Engineer: The target is acyl carrier protein from Kitasatospora.

Target sequence: MTDIASEQIPDVISQLVNLIAPTKKDRIGPDTKLVSELGYHSLAMVQMGLTLEDVFEFDGLPQERASALETVQEITDLVRELLDEGEGVLPTVDHLQSIVVPLGGDWPPAS

Starting minibinder: SKSISEQALEKLEESYRRLESLGLEEVKEEFKKELEEILEQYKKMPPEVYEKAKERFLVRALEQLRGFIERQEQQ

This is the structural model for those sequences.
Amino acid sequence: MTDIASEQIPDVISQLVNLIAPTKKDRIGPDTKLVSELGYHSLAMVQMGLTLEDVFEFDGLPQERASALETVQEITDLVRELLDEGEGVLPTVDHLQSIVVPLGGDWPPAS
Amino acid sequence: SKSISEQALEKLEESYRRLESLGLEEVKEEFKKELEEILEQYKKMPPEVYEKAKERFLVRALEQLRGFIERQEQQ
């Protein structure tokens, strides 16, 4: 099974963010705002947190840190920081697929 | 004998009553609407994924709502 490379984390995060977003965007960048641009409400943030825990196998995301996230880049930075601290793991492609397909996506994204 | 999901739903009803007593009816209705939207998404998943995802989501959503209520009650 092929593992997701650490260089691919930004692309993985962008896909997950858009799949969960109440308001879909054609283009998501690091400065994209979760609430004002993607329509994230409090429970969408809960869903995102649980999805990150599933994908990267974190043993719980810090609630204080998760609630402070405003942009896509901040999610990417949090995930990288946790992995650098030895929390969680980079997923296999099959594991990532098992999460994104039920959400209506595909890895890698069709385009 | 109650499932984790059933226990969470009962505690959510308790939390809704607490929101009502605080005069936060709009917060309650918006939370219920958001919850329903996400649970409809989970119903599209394969059954084995759905049950675990729903359970984890309900527990975490309950924790967040109870935390919010506790902060409101401390004002």

Analyst: Every structure and outcome here reflects a computed prediction of the interface, not a lab measurement.

Engineer: The first round is p.Leu35Ala, in the binder's second helix, where leucine rests against target Leu43. Does it reduce predicted affinity?

Analyst: No, it raises predicted affinity, and this becomes the best design so far. Ala35 only grazes target Leu43. A smaller side chain may let its neighbors settle around that leucine more comfortably.

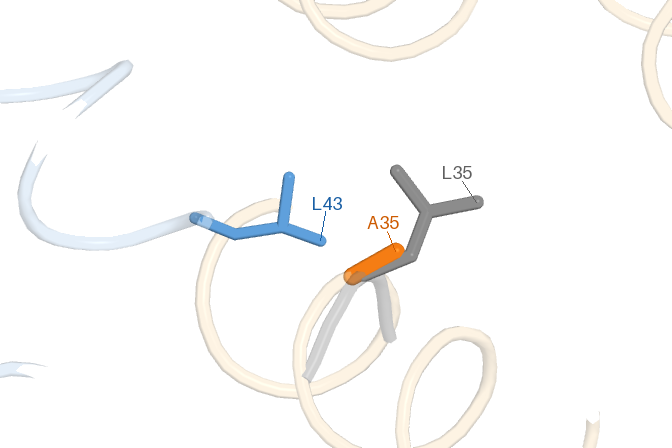
The p.Leu35Ala site beside target Leu43, with the old side chain gray, the new one orange and the target blue. Dashes in these pictures mark polar contacts in a single prediction; the text goes by what most predictions agree on, which may be fewer bonds.

Engineer: Binder Tyr42 lies against target Gln47, while Ala53, in the binder's third helix, has no stable contact. How would p.Tyr42Phe with p.Ala53Leu change the interaction?

Analyst: They are predicted to strengthen it, and both are kept. Phe42 stays against target Gln47, and Leu53 reaches target Leu50. Binder Gln41 now hydrogen-bonds to target Gln47 and touches target Leu103, and binder Lys44 meets target Pro102. Binder Glu34 leaves target Leu43, and binder Arg56 loses its salt bridge to target Asp54. Extra nonpolar packing may help, but neither substitution can be credited alone.

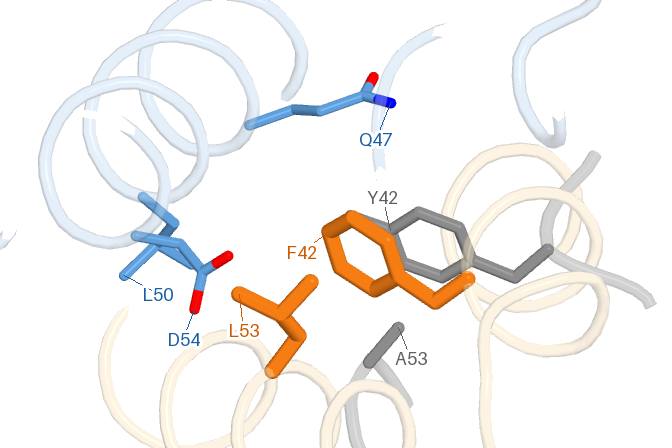
The p.Tyr42Phe and p.Ala53Leu sites with target Gln47, Leu50 and Asp54.

Engineer: In the third helix, binder Arg56 touches target Leu50, and binder Arg60 touches target Val46 and pairs with target Glu53. Would a variant with p.Arg56Ala and p.Arg60Asp beat the best design so far?

Analyst: Probably not; it is predicted to fall far short. No reliable bound arrangement emerges. Removing two positive charges and adding a negative one plausibly clashes with the acidic target Glu53 and Asp54.

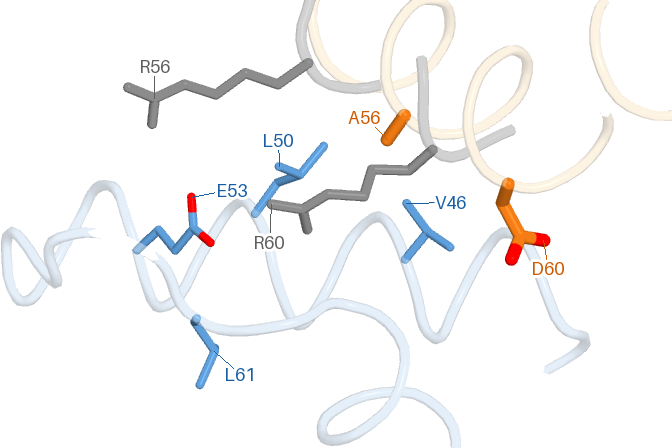
The p.Arg56Ala and p.Arg60Asp sites with target Val46, Leu50 and Glu53.

Engineer: Binder Ile38, in the second helix, contacts target Leu43 and Gln47. Met45, in the binder's loop, contacts target Ile99, Pro102 and Leu103. Do p.Ile38Leu and p.Met45Leu improve complementarity?

Analyst: No, modelled binding worsens sharply. Both leucines retain those partners and Leu38 adds target His41 and Ala44, while binder Gln41 loses target Leu103. The contacts don't explain so large a drop.

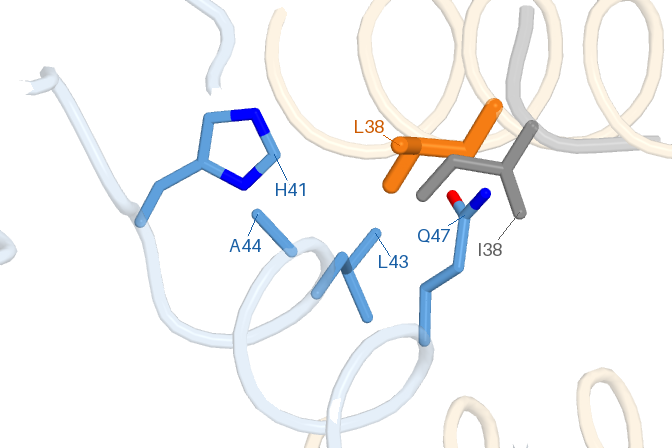
The p.Ile38Leu site with target His41, Leu43, Ala44 and Gln47.

Engineer: Is the binder improved by p.Lys33Arg, at a second-helix position with no lasting target contact?

Analyst: It appears not; predicted binding is about the same, so lysine stays. Arg33 doesn't engage the target either, and the charge is conserved.

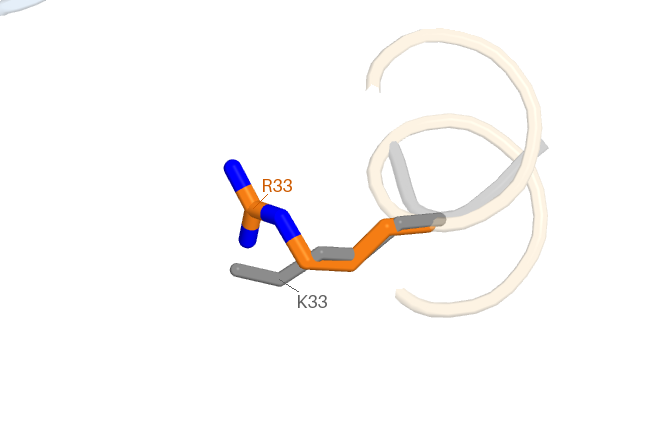
The p.Lys33Arg site, with no target residue near enough to draw.

Engineer: Binder Lys52, in the third helix, forms a salt bridge with target Asp54. Does p.Lys52Glu reduce expected affinity?

Analyst: Yes, expected affinity drops. Glu52 has no stable partner, and binder Gln64 loses target Val46. The acidic side chain is probably repelled by target Asp54.

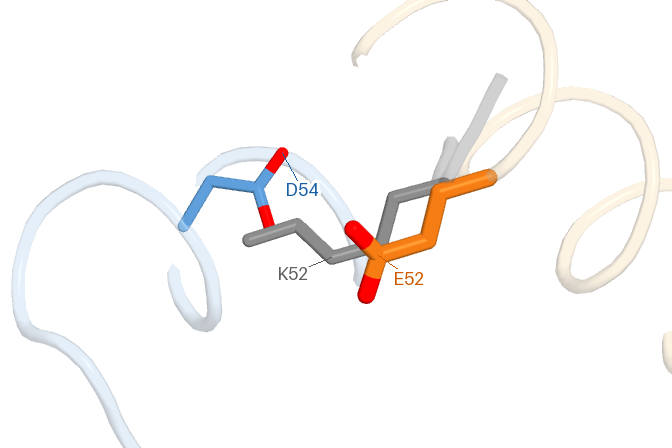
The p.Lys52Glu site with target Asp54.

Engineer: Binder Met45 sits against target Ile99, Pro102 and Leu103, and Gln64, in the binder's third helix, against target Val46. How would p.Met45Tyr with p.Gln64Val change the interaction?

Analyst: They would strengthen the modelled interaction, and both carry forward. Tyr45 lies against target Ile99 and Pro102 and hydrogen-bonds to the backbone of that isoleucine. Val64 just brushes target Ser42 and Val46. Binder Arg56 takes over the bridge to target Asp54 from binder Lys52, and binder Leu53 leaves target Leu50. A ring that both packs and hydrogen-bonds may suit this patch, though its effect can't be separated from valine's.

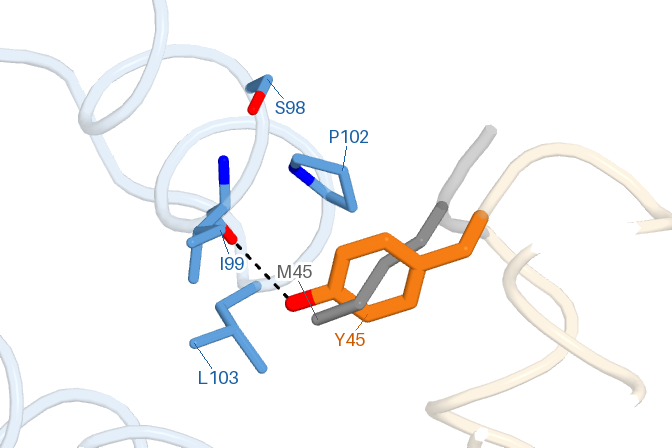
The p.Met45Tyr site with target Ser98, Ile99, Pro102 and Leu103.

Engineer: Binder Phe57, in the third helix, nestles among target Leu43, Val46 and Leu50. If built, would the p.Phe57Tyr variant beat the best design so far?

Analyst: Probably not; it is predicted to fall short. Tyr57 keeps target Val46 and Leu50 but not Leu43, while binder Leu53 regains target Leu50. A hydroxyl is probably costly to bury in this nonpolar patch.

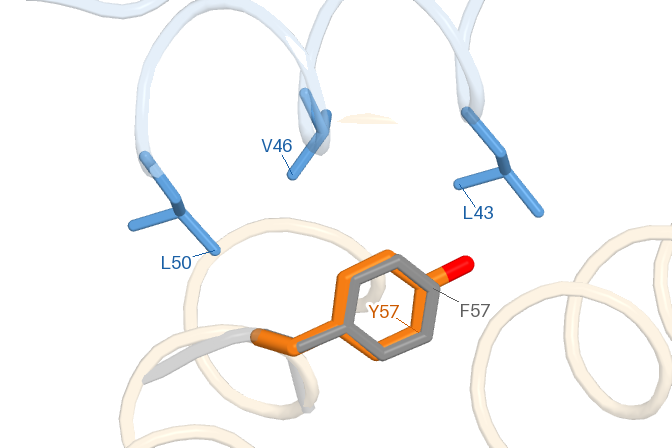
The p.Phe57Tyr site with target Leu43, Val46 and Leu50.

Engineer: Binder Arg56 now lies along target Leu50 and bridges to target Glu53 and Asp54. Does p.Arg56Ile improve complementarity?

Analyst: No, predicted binding is much worse. Ile56 touches target Leu43 and Leu50, but both bridges vanish and the binder shifts. Its Gln41 loses the hydrogen bond to target Gln47, and its Phe57 loses target Leu50. Arginine's charge and reach seem to hold the binder in register.

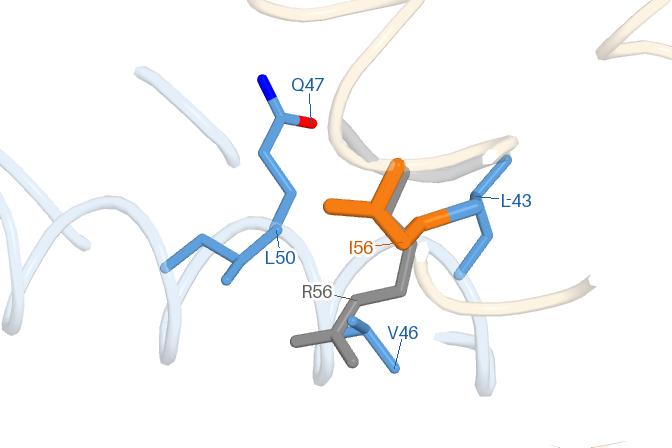
The p.Arg56Ile site with target Leu43, Val46, Gln47 and Leu50, the old binder overlaid on the new pose.

Engineer: Binder Glu34, in the second helix, touches target His41, and binder Phe57 covers target Leu43, Val46 and Leu50. Is the binder improved by p.Glu34Asp with p.Phe57Tyr?

Analyst: It appears not; computed binding worsens. Both positions keep their partners, including target Leu43 this time. That fits the hydroxyl itself being unwelcome, although the shorter Asp34 could contribute.

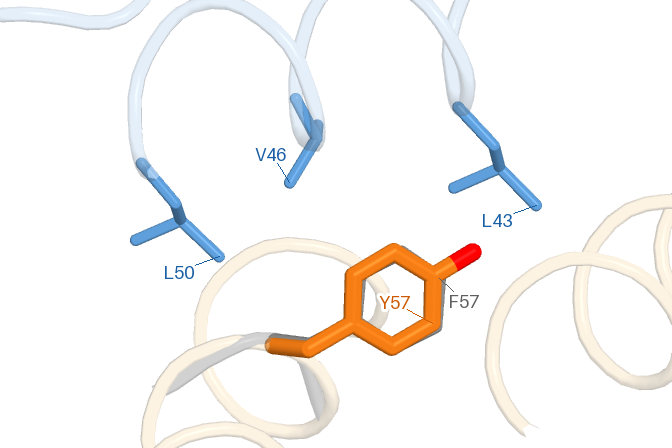
The p.Phe57Tyr site in this pairing, with target Leu43, Val46 and Leu50.

Engineer: Binder Arg56 engages target Leu50, Glu53 and Asp54, while Glu63, in the binder's third helix, skims target Gln63. Do p.Arg56Met and p.Glu63His reduce predicted affinity?

Analyst: Yes, predicted affinity falls steeply. Neither new residue holds a contact, the binder moves, and its Gln41 loses the hydrogen bond to target Gln47. The resemblance to the isoleucine variant points to the missing charge at position 56.

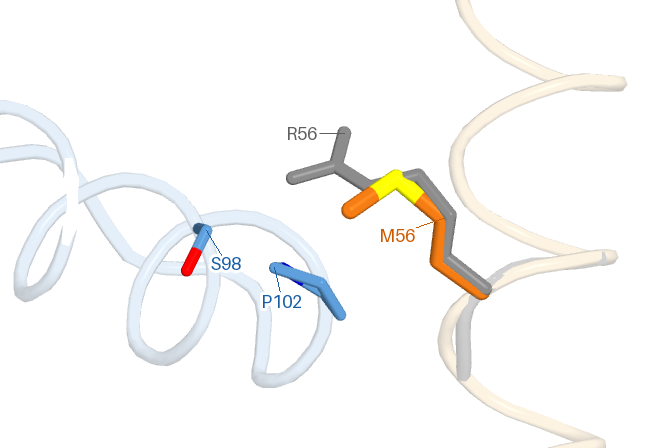
The p.Arg56Met site with target Ser98 and Pro102, the old binder overlaid on the new pose.

Engineer: Binder Arg60 rests on target Val46 and Leu50 and bridges to target Glu53. How would p.Arg60His change the interaction?

Analyst: It is predicted to make little difference, so arginine stays. His60 retains only target Val46. This bridge looks dispensable, perhaps because binder Arg56 already pairs with target Glu53.

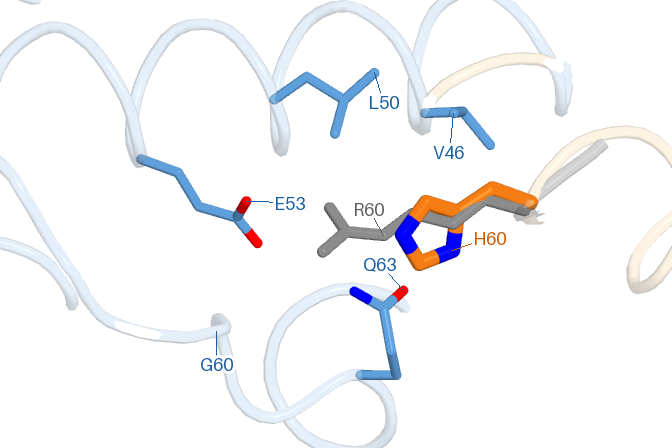
The p.Arg60His site with target Val46, Leu50, Glu53, Gly60 and Gln63.

Engineer: Binder Phe42 meets target Gln47, and binder Phe57 meets target Leu43, Val46 and Leu50. Would a variant carrying p.Phe42Val and p.Phe57Ile outdo the best design so far?

Analyst: Probably not; its expected binding is far weaker. The binder can't be placed with confidence. Replacing two rings with smaller, branched side chains may leave gaps, though either substitution could be responsible.

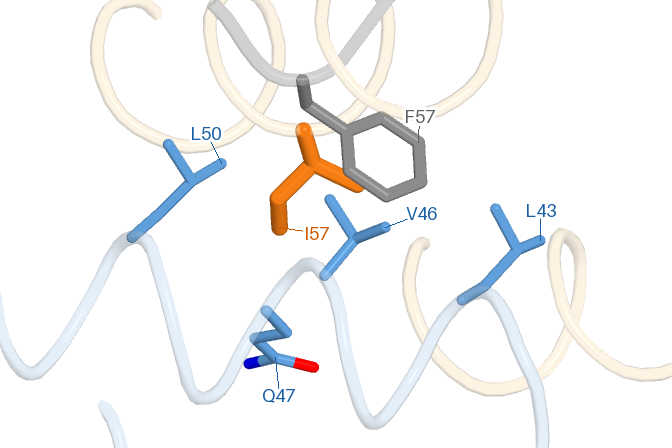
The p.Phe57Ile site with target Leu43, Val46, Gln47 and Leu50.

Engineer: Binder Ile38 and Phe42 both touch target Gln47, and the isoleucine also touches target Leu43. Do p.Ile38Asn and p.Phe42Asn improve the fit?

Analyst: No, modelled binding worsens greatly. The binder repositions, with its Asn38 grazing target Pro102, Leu103 and Gly104 and its Asn42 hydrogen-bonding to that proline's backbone. Binder Gln41 loses its bond to target Gln47, and binder Arg60 its bridge to target Glu53. Small polar amides probably can't replace the nonpolar packing.

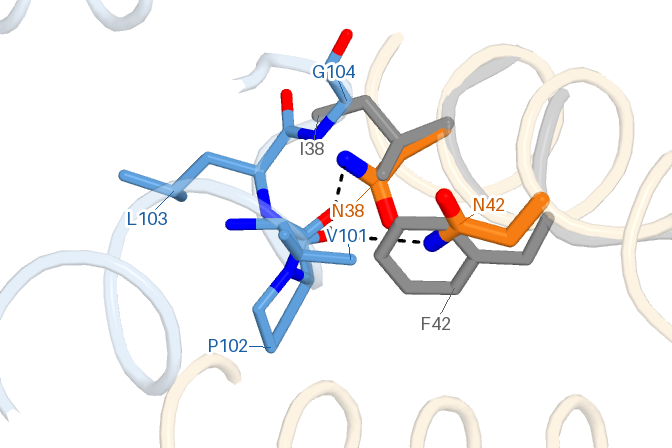
The p.Ile38Asn and p.Phe42Asn sites with target Pro102, Leu103 and Gly104, the old binder overlaid on the new pose.

Engineer: Binder Ile38 contacts target Leu43 and Gln47, and binder Arg56 contacts target Leu50, Glu53 and Asp54. Is the binder improved by p.Ile38Leu with p.Arg56Met?

Analyst: It appears not; predicted binding is far worse. Leu38 keeps both partners, but Met56 keeps only target Leu50. The lost salt bridges are a likely cause, and leucine's share is unresolved.

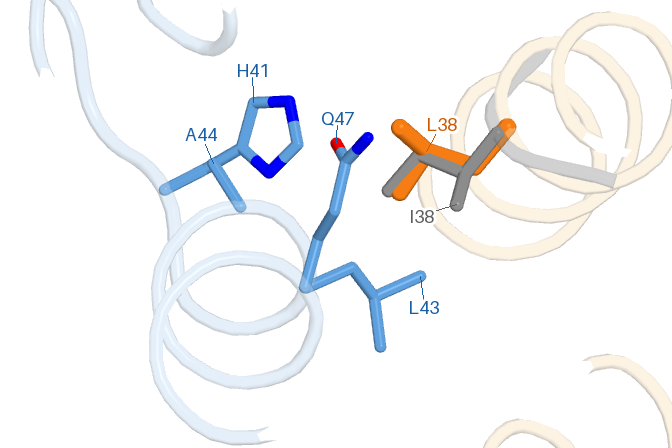
The p.Ile38Leu site in this pairing, with target His41, Leu43, Ala44 and Gln47.

Engineer: Binder Arg56 and Phe57 share target Leu50, the former also reaching target Glu53 and Asp54, the latter target Leu43 and Val46. Do p.Arg56Ser and p.Phe57His reduce computed affinity?

Analyst: Yes, computed affinity drops greatly, and there is no dependable pose to inspect. The pair presumably gives up charge pairing and hydrophobic burial at once.

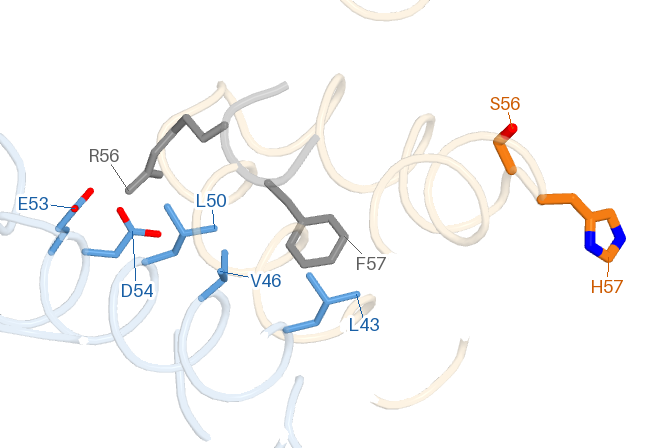
The p.Arg56Ser and p.Phe57His variant overlaid on the earlier pose, with target Leu43, Val46, Leu50, Glu53 and Asp54.

Engineer: Along the second helix, binder Phe31 leans on target Leu43 and binder Phe42 on target Gln47. How would p.Phe31Val with p.Phe42Leu change the interaction?

Analyst: They are predicted to weaken it. Each smaller residue scarcely reaches its partner, although binder Tyr45 gains target Leu103. One or both rings probably supply useful reach.

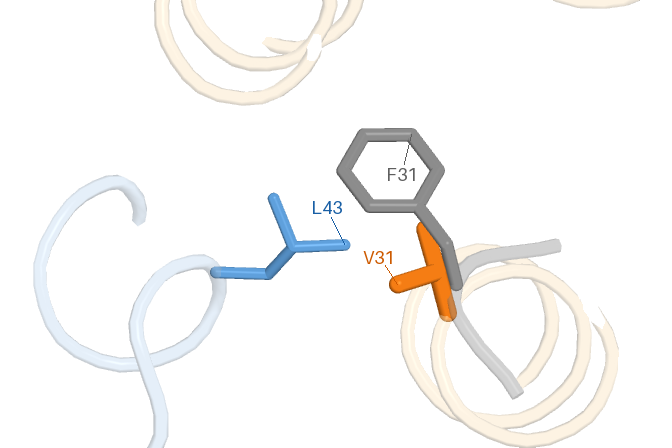
The p.Phe31Val site with target Leu43.

Engineer: Binder Glu63 only brushes target Gln63. Would a p.Glu63Ala variant beat the best design so far?

Analyst: Probably not; they are predicted to be about even, so glutamate stays. Ala63 has no stable contact, suggesting that the glancing one adds little.

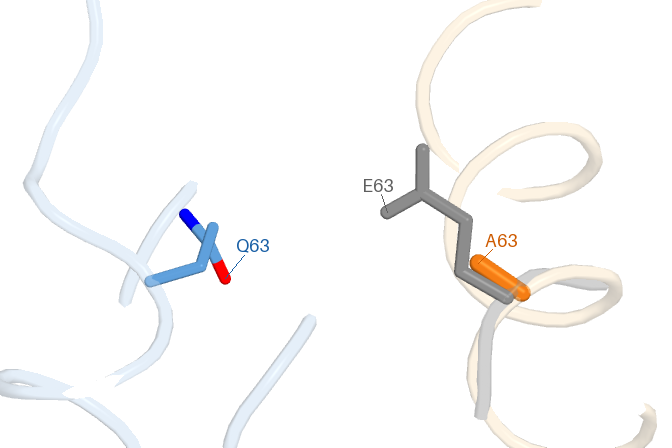
The p.Glu63Ala site with target Gln63.

Engineer: Binder Arg60 contacts target Val46, Leu50 and Glu53, and binder Glu63 skims target Gln63. Do p.Arg60Lys and p.Glu63Asn improve complementarity?

Analyst: No, modelled binding is essentially unchanged, and neither is kept. Lys60 holds target Val46 and Leu50 without the salt bridge, and Asn63 has no steady partner. Again, that bridge seems optional.

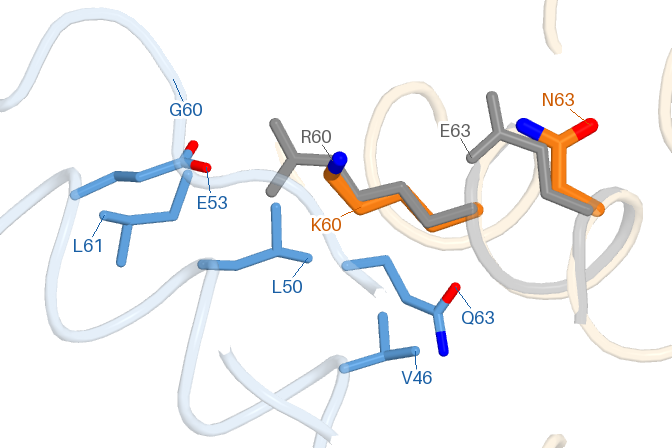
The p.Arg60Lys and p.Glu63Asn sites with target Val46, Leu50, Glu53 and Gln63.

Engineer: Which design is best overall?

Analyst: The one carrying p.Leu35Ala, p.Tyr42Phe, p.Met45Tyr, p.Ala53Leu and p.Gln64Val. It is predicted to bind far better than the start, with a confidently modelled interface.

Final sequence: SKSISEQALEKLEESYRRLESLGLEEVKEEFKKEAEEILEQFKKYPPEVYEKLKERFLVRALEVLRGFIERQEQQ

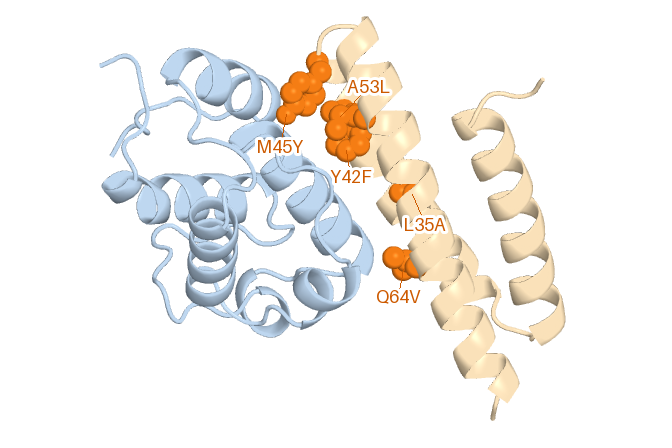
The whole final complex, with the target pale blue, the binder pale orange and side chains that differ from the start as orange spheres.

Engineer: What does this target want from a binder?

Analyst: The predictions favor nonpolar cover over target Leu43, Val46, Gln47 and Leu50, supplied by binder Phe31, Ile38, Phe42 and Phe57, with a small alanine at position 35. Around that core, they favor binder Arg56 pairing with target Glu53 and Asp54, and binder Gln41 hydrogen-bonding to target Gln47. Binder Tyr45 covers target Ile99 and Pro102, with binder Lys44 alongside. The preferences at binder positions 35, 56 and 57 rest on single substitutions, while those at 31, 38, 42 and 45 come only from pairs and are less certain.

Binder positions 33, 60 and 63 tolerate some variety. The predictions disfavor an uncharged residue at 56, a hydroxyl on the ring at 57, smaller or polar replacements for the core phenylalanines and isoleucine, and acidic side chains facing target Glu53 and Asp54.